Scientist: The target is superoxide dismutase from Bacteroidales, possibly one domain of it: MKFLATEQEIARADWTNKQSVLEAEARLVYTLYSEGTIREIYFTEEHDAILILETQSKEECLQILSTFPLVRGKLIRFDVKELLPYTGFQRLFKDHSTED

The starting minibinder is: GDDEEEEDEEEAERRRRRRRRRRWSKERRRRPLLIAMMFLYRRYKKAIEKQEEQGGMSPEQREKMWSQMMEMMERLIEELLDNQ

A model of the two together, with the target as the first chain:
Amino acid sequence: MKFLATEQEIARADWTNKQSVLEAEARLVYTLYSEGTIREIYFTEEHDAILILETQSKEECLQILSTFPLVRGKLIRFDVKELLPYTGFQRLFKDHSTED
Amino acid sequence: GDDEEEEDEEEAERRRRRRRRRRWSKERRRRPLLIAMMFLYRRYKKAIEKQEEQGGMSPEQREKMWSQMMEMMERLIEELLDNQ
């Protein structure tokens, strides 16, 4: 199953002295990307992360994201939506003789 | 003679095969490492911007944070690419 995780800002989050938290998150991202759990990564102009993840369930996706050091530290949160496949081309190959 | 040519070709083939395997393995690890480095860079940039909004940073404080990031990048490269 594919999920879109969008970084969201937390009001009044304290970003001072977070060097070890930032390093820990980079190490986690390395691992998750190497394993294929994170498929794609983008950043907005505001430096918010956009992740495409492949997991077996939404619960697994949320569990993985909850372990992110910046999430545990309450500096960010993720908004998560399941991504469904585009099925428009499948309709083009549908047998019209059976469709009344 | 002919035996020497045949052994040299087989040995060269084994060397080419080993080089391809090492190169392919390193290339597979480089992309996740580059992704992690880009992630770390963006996170430092965001942390600096948040601190500037909250009270500003001296040029010395900003330089110190960038130096810390560069040091972390060097450590991550050594640990994740060269020591595996």

Colleague: All structures and binding changes here are computational predictions, not observations.

Scientist: What about glutamate in place of binder Arg31, with arginine in place of Phe39? Arg31 hydrogen-bonds to target Tyr33, and Phe39 rests against target Glu25, Val29, Ile41, Phe43 and Ala49.

Colleague: The pair is predicted to weaken binding, so the starting design remains the incumbent. Glu31 keeps the hydrogen bond. Arg39 forms salt bridges with target Glu7 and Glu25, but binder Lys46 and Arg43 lose theirs to those residues. The new charge may merely compete with its neighbours, though neither substitution is tested alone.

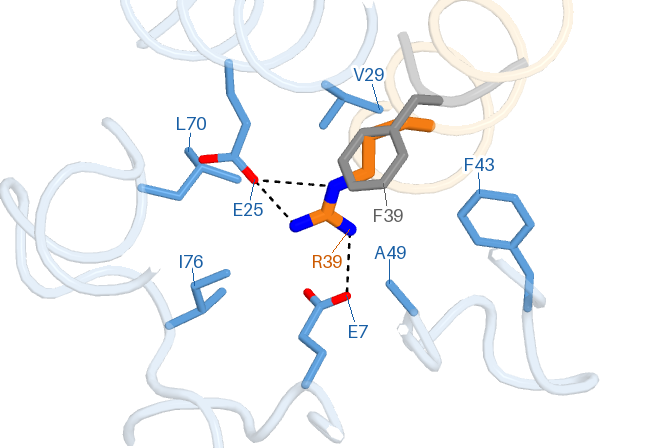
Arginine in place of binder Phe39 near target Glu7, Glu25, Val29 and Phe43, with the old side chain gray, the new orange and target residues blue. The close-ups each come from a single predicted structure, whose polar contacts are dashed; a bond that most other predictions lack is treated as absent in the text.

Scientist: And leucine alone in place of binder Phe39, on that mostly hydrophobic patch?

Colleague: Predicted binding weakens sharply, and the binder cannot be placed reliably. Leucine is probably too small to cover what the ring covers.

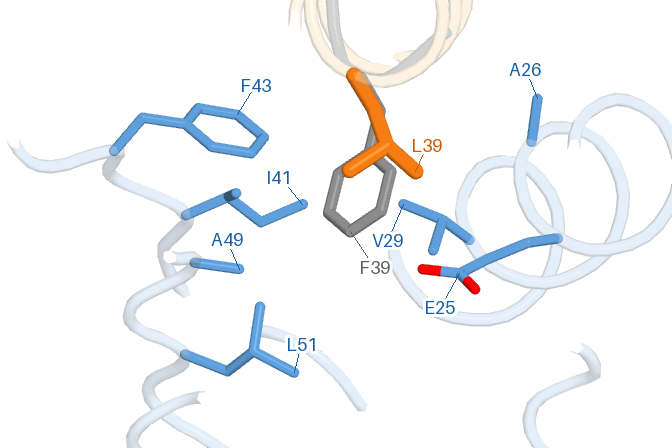
Leucine in place of binder Phe39, with target Val29, Ile41 and Phe43.

Scientist: Gln68, in the binder's second helix, hydrogen-bonds to target Gln19. What does proline do there?

Colleague: It is predicted to weaken binding greatly, leaving the pose uncertain. Proline cannot make that side-chain bond and may distort the helix.

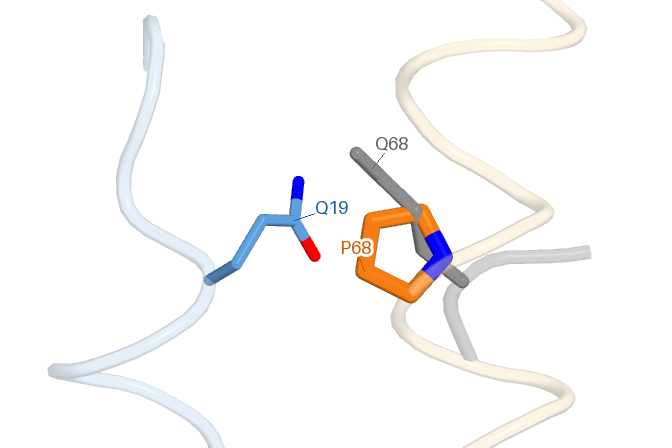
Proline in place of binder Gln68, with target Gln19.

Scientist: How about valine in place of binder Leu80, which leans on target Tyr30?

Colleague: That is predicted to strengthen binding, and the mutant becomes the incumbent. Val80 still meets Tyr30, while binder Leu33 leaves it and binder Gln51 reaches target Trp15. The shorter side chain may let the helices settle differently, but the contacts offer no clear explanation.

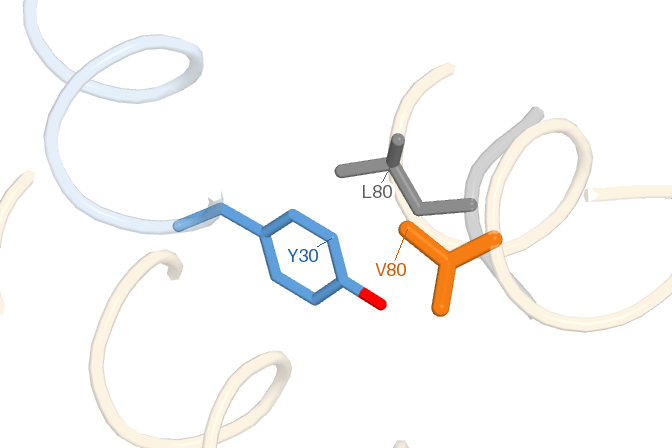
Valine in place of binder Leu80, with target Tyr30.

Scientist: Binder Glu79 forms a salt bridge with target Arg27. Suppose it becomes arginine?

Colleague: Binding is expected to weaken substantially. Arg79 still touches Arg27, so attraction presumably gives way to repulsion.

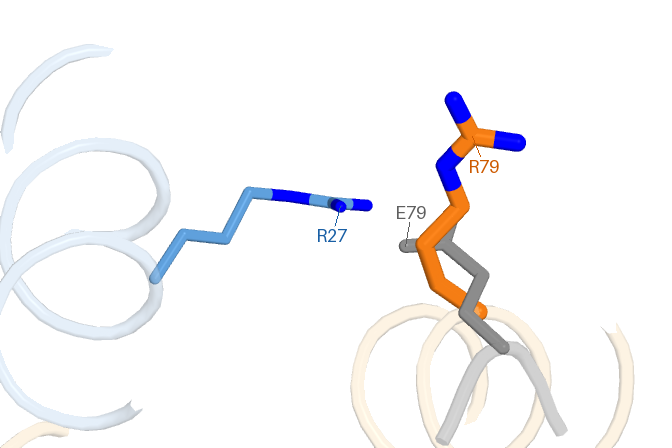
Arginine in place of binder Glu79, with target Arg27.

Scientist: What about arginine in place of binder Ile35, which sits against target Tyr33 and Ile41?

Colleague: The model predicts much weaker binding and finds no trustworthy arrangement. A charged group likely suits this hydrophobic spot poorly.

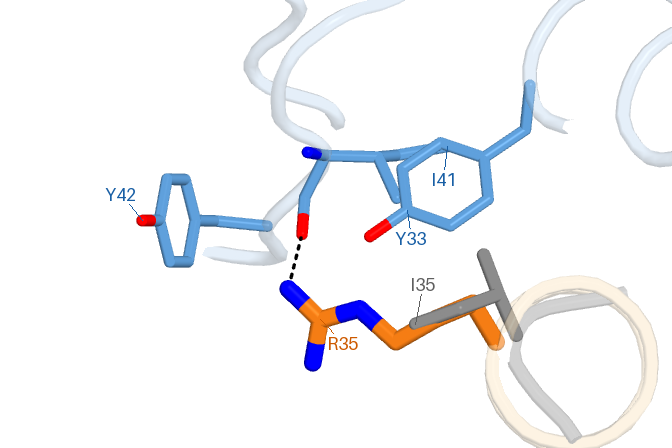
Arginine in place of binder Ile35, with target Tyr33 and Ile41.

Scientist: Take tryptophan in place of binder Lys46, with asparagine in place of Arg75. Lys46 pairs with target Glu7 and Asp48 and touches Trp15 and His47. Arg75 pairs with target Glu23, close to the positive Arg27.

Colleague: Together they are predicted to weaken binding severely. Trp46 stays against Trp15 and His47, while Asn75 only grazes Glu23 and Arg27. The lost salt bridges are the likely cost, though the blame cannot be divided.

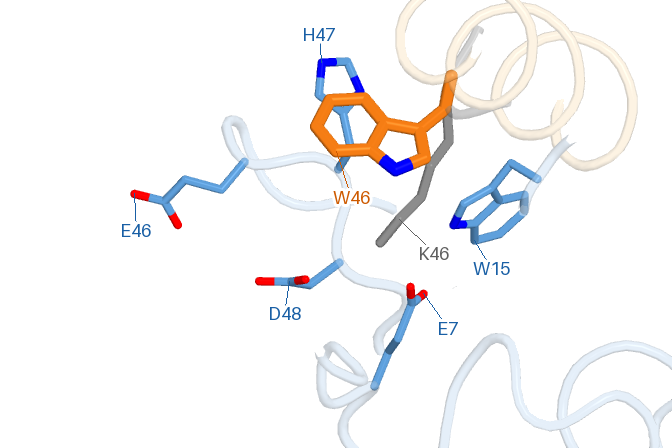
Tryptophan in place of binder Lys46, with target Glu7, Trp15, His47 and Asp48.

Scientist: And glutamate in place of binder Arg42, with phenylalanine in place of Arg43? Arg42 touches target Phe43, while Arg43 pairs with target Glu7 and Glu25 and touches Leu70.

Colleague: Predicted binding is about the same, so the incumbent stays. Glu42 keeps its contact and hydrogen-bonds to target His47. The new ring nestles among target residues including Trp15, Phe43, Leu70 and Ile76. These gains may offset the lost salt bridges.

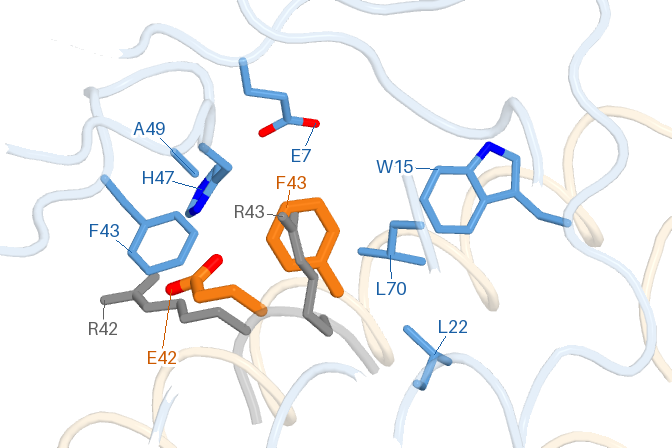
Phenylalanine in place of binder Arg43 and glutamate in place of Arg42, with target Glu7, Trp15, Phe43, His47 and Leu70.

Scientist: Binder Pro32 lies against target Tyr30, Tyr33 and Ser34. What happens with methionine?

Colleague: A large weakening of binding is predicted, with no dependable pose. Proline's compact shape or its hold on the backbone may matter.

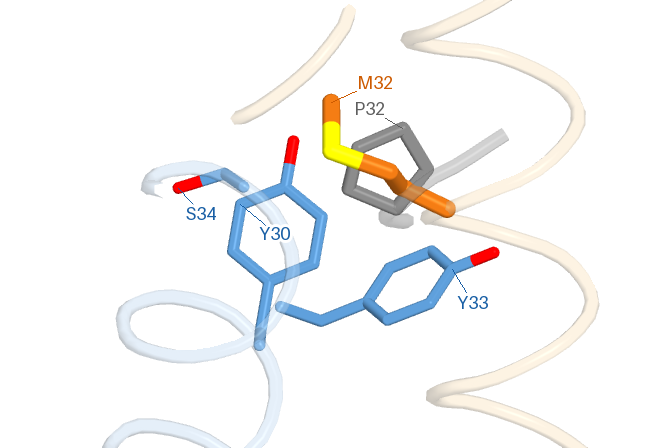
Methionine in place of binder Pro32, with target Tyr30, Tyr33 and Ser34.

Scientist: And isoleucine in place of binder Pro32, at that same site?

Colleague: It is predicted to weaken binding too, though less. Ile32 touches the same target residues, but binder Arg31 and Phe39 lose some packing. Hydrophobicity alone seems not to replace proline's shape.

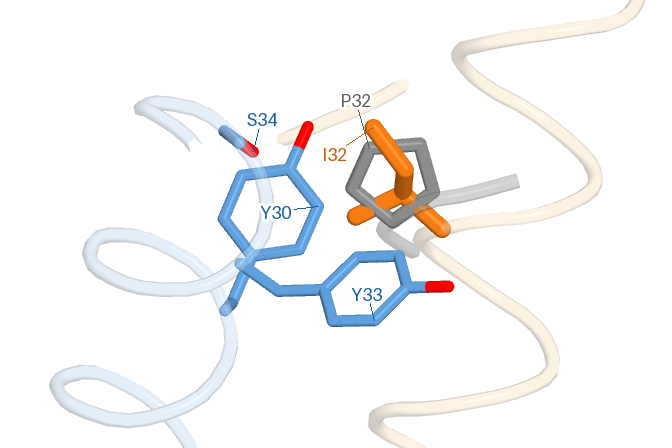
Isoleucine in place of binder Pro32, with target Tyr30, Tyr33 and Ser34.

Scientist: What about histidine in place of binder Arg42, against target Phe43, with aspartate in place of Glu79, the partner of target Arg27?

Colleague: This mutant is predicted to strengthen binding, and both substitutions join Val80 in the incumbent. His42 stays on Phe43 and hydrogen-bonds to target His47, while Asp79 keeps the salt bridge. The added bond may help, but neither substitution can be credited alone.

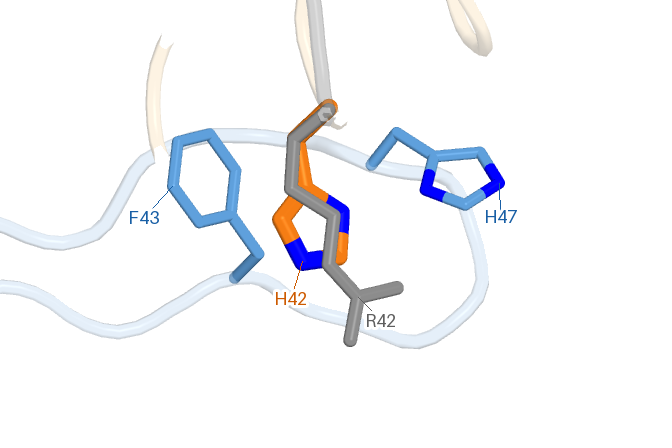
Histidine in place of binder Arg42, with target Phe43 and His47.

Scientist: Consider methionine in place of binder Lys46, with glutamine in place of Arg75. The old residues pair with target Glu7 and Asp48, and with Glu23, respectively.

Colleague: The prediction is weaker binding. Met46 keeps touching target Trp15 and His47, and Gln75 merely brushes target Arg27. Again the salt bridges vanish, suggesting that at least one position needs its positive charge.

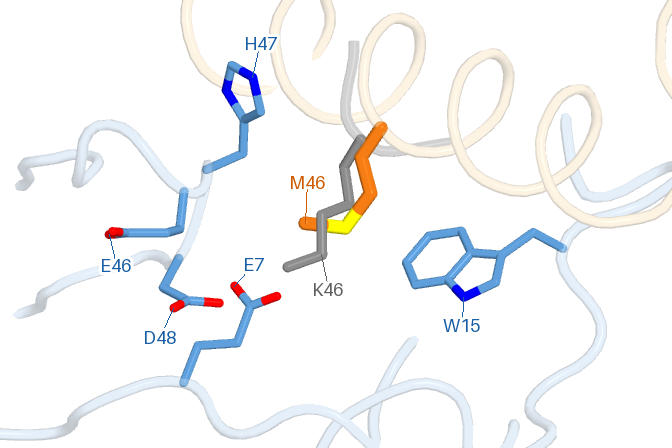
Methionine in place of binder Lys46, with target Glu7, Trp15, His47 and Asp48.

Scientist: How about tryptophan in place of binder Ile35, with glutamate in place of Ala47? Ile35 meets target Tyr33 and Ile41, while Ala47 scarcely reaches target Trp15 and Leu22.

Colleague: They are predicted to weaken binding greatly. Trp35 keeps its contacts and hydrogen-bonds to Tyr33, and Glu47 meets Trp15. However, binder Phe39 loses target Ile41, and binder Gln51 loses target Trp15 and Thr16. Either larger side chain could be crowding its neighbours.

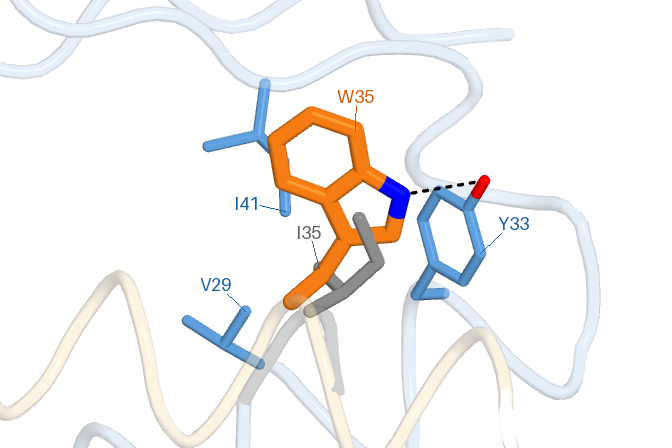
Tryptophan in place of binder Ile35, with target Val29, Tyr33 and Ile41.

Scientist: What does tyrosine do in place of binder Phe39, amid target Glu25, Val29, Ile41, Phe43 and Ala49?

Colleague: It is predicted to strengthen binding, giving a new incumbent. Tyr39 keeps those contacts except Ala49 and hydrogen-bonds to Glu25. It probably gains by offering a polar partner while preserving the ring that leucine and arginine lack.

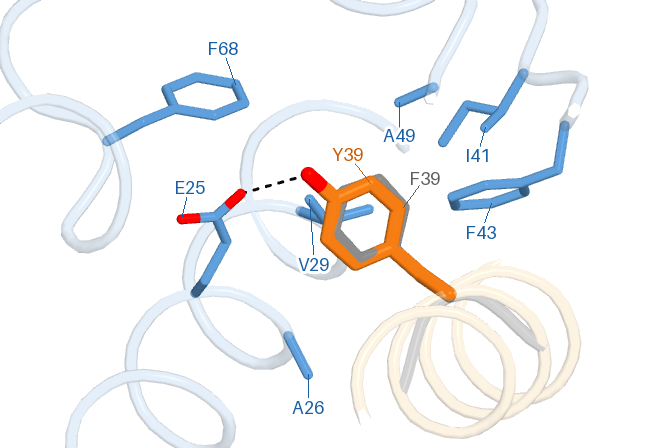
Tyrosine in place of binder Phe39, with target Glu25, Val29, Ile41 and Phe43.

Scientist: And methionine in place of binder Ile35, against target Tyr33 and Ile41?

Colleague: Predicted binding is essentially unchanged, so Ile35 stays. Met35 makes the same contacts, although binder Tyr39 loses Ile41. A medium-sized hydrophobic side chain seems sufficient.

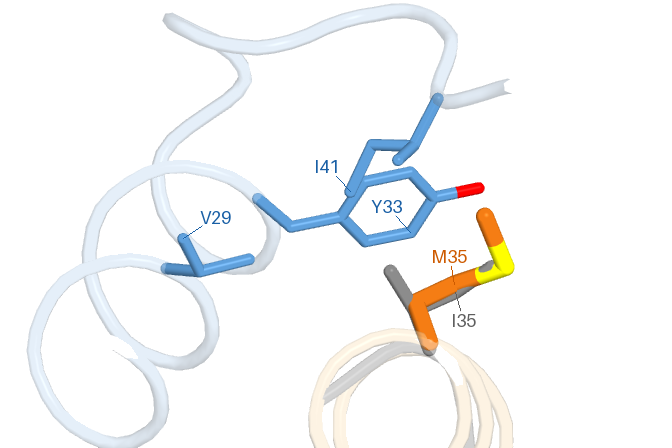
Methionine in place of binder Ile35, with target Val29, Tyr33 and Ile41.

Scientist: What about leucine in place of binder Glu13, which has no lasting contact with the target?

Colleague: No real change in binding is predicted, and the incumbent stands. Leu13 also stays off the interface, which likely explains it.

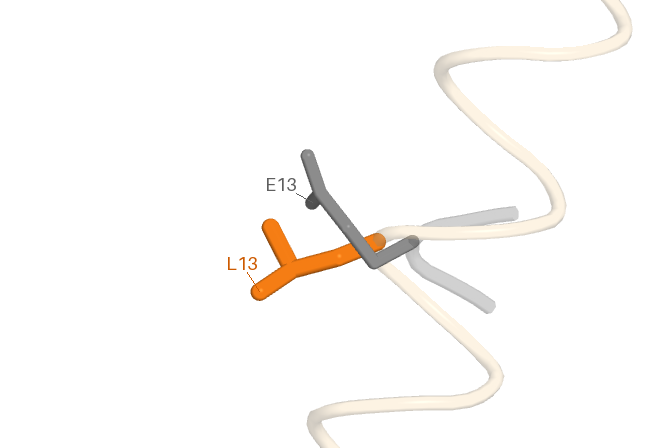
Leucine in place of binder Glu13, with the old binder overlaid on the new pose and no target residue near enough to draw.

Scientist: Which design comes out best overall?

Colleague: The one with Tyr39, His42, Asp79 and Val80, predicted to bind far more strongly than the start, with a confidently modelled interface: GDDEEEEDEEEAERRRRRRRRRRWSKERRRRPLLIAMMYLYHRYKKAIEKQEEQGGMSPEQREKMWSQMMEMMERLIEDVLDNQ

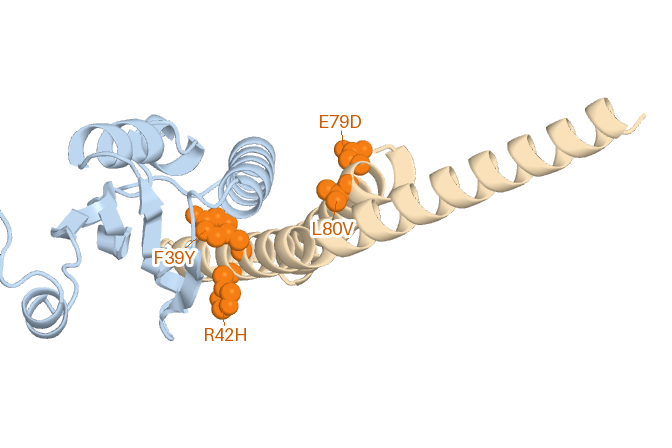
The final complex, with the target pale blue, the binder pale orange and the substituted side chains as orange spheres.

Scientist: So what does this target want from a binder?

Colleague: In the binder's first helix, the predictions favor proline at 32 against target Tyr30 and Tyr33, a medium hydrophobic residue at 35, and an aromatic ring at 39, preferably tyrosine reaching target Glu25. Histidine at 42 suits target Phe43 and His47, on evidence shared with Asp79. Binder Arg43 pairs with target Glu7 and Glu25, though phenylalanine is tolerated alongside Glu42.

In the second helix, they favor glutamine at 68, an acid at 79 facing target Arg27, and valine at 80. They disfavor removing the positive charges at binder positions 46 and 75 together, as well as replacing Pro32, arginine at 35 or 79, leucine at 39 and proline at 68.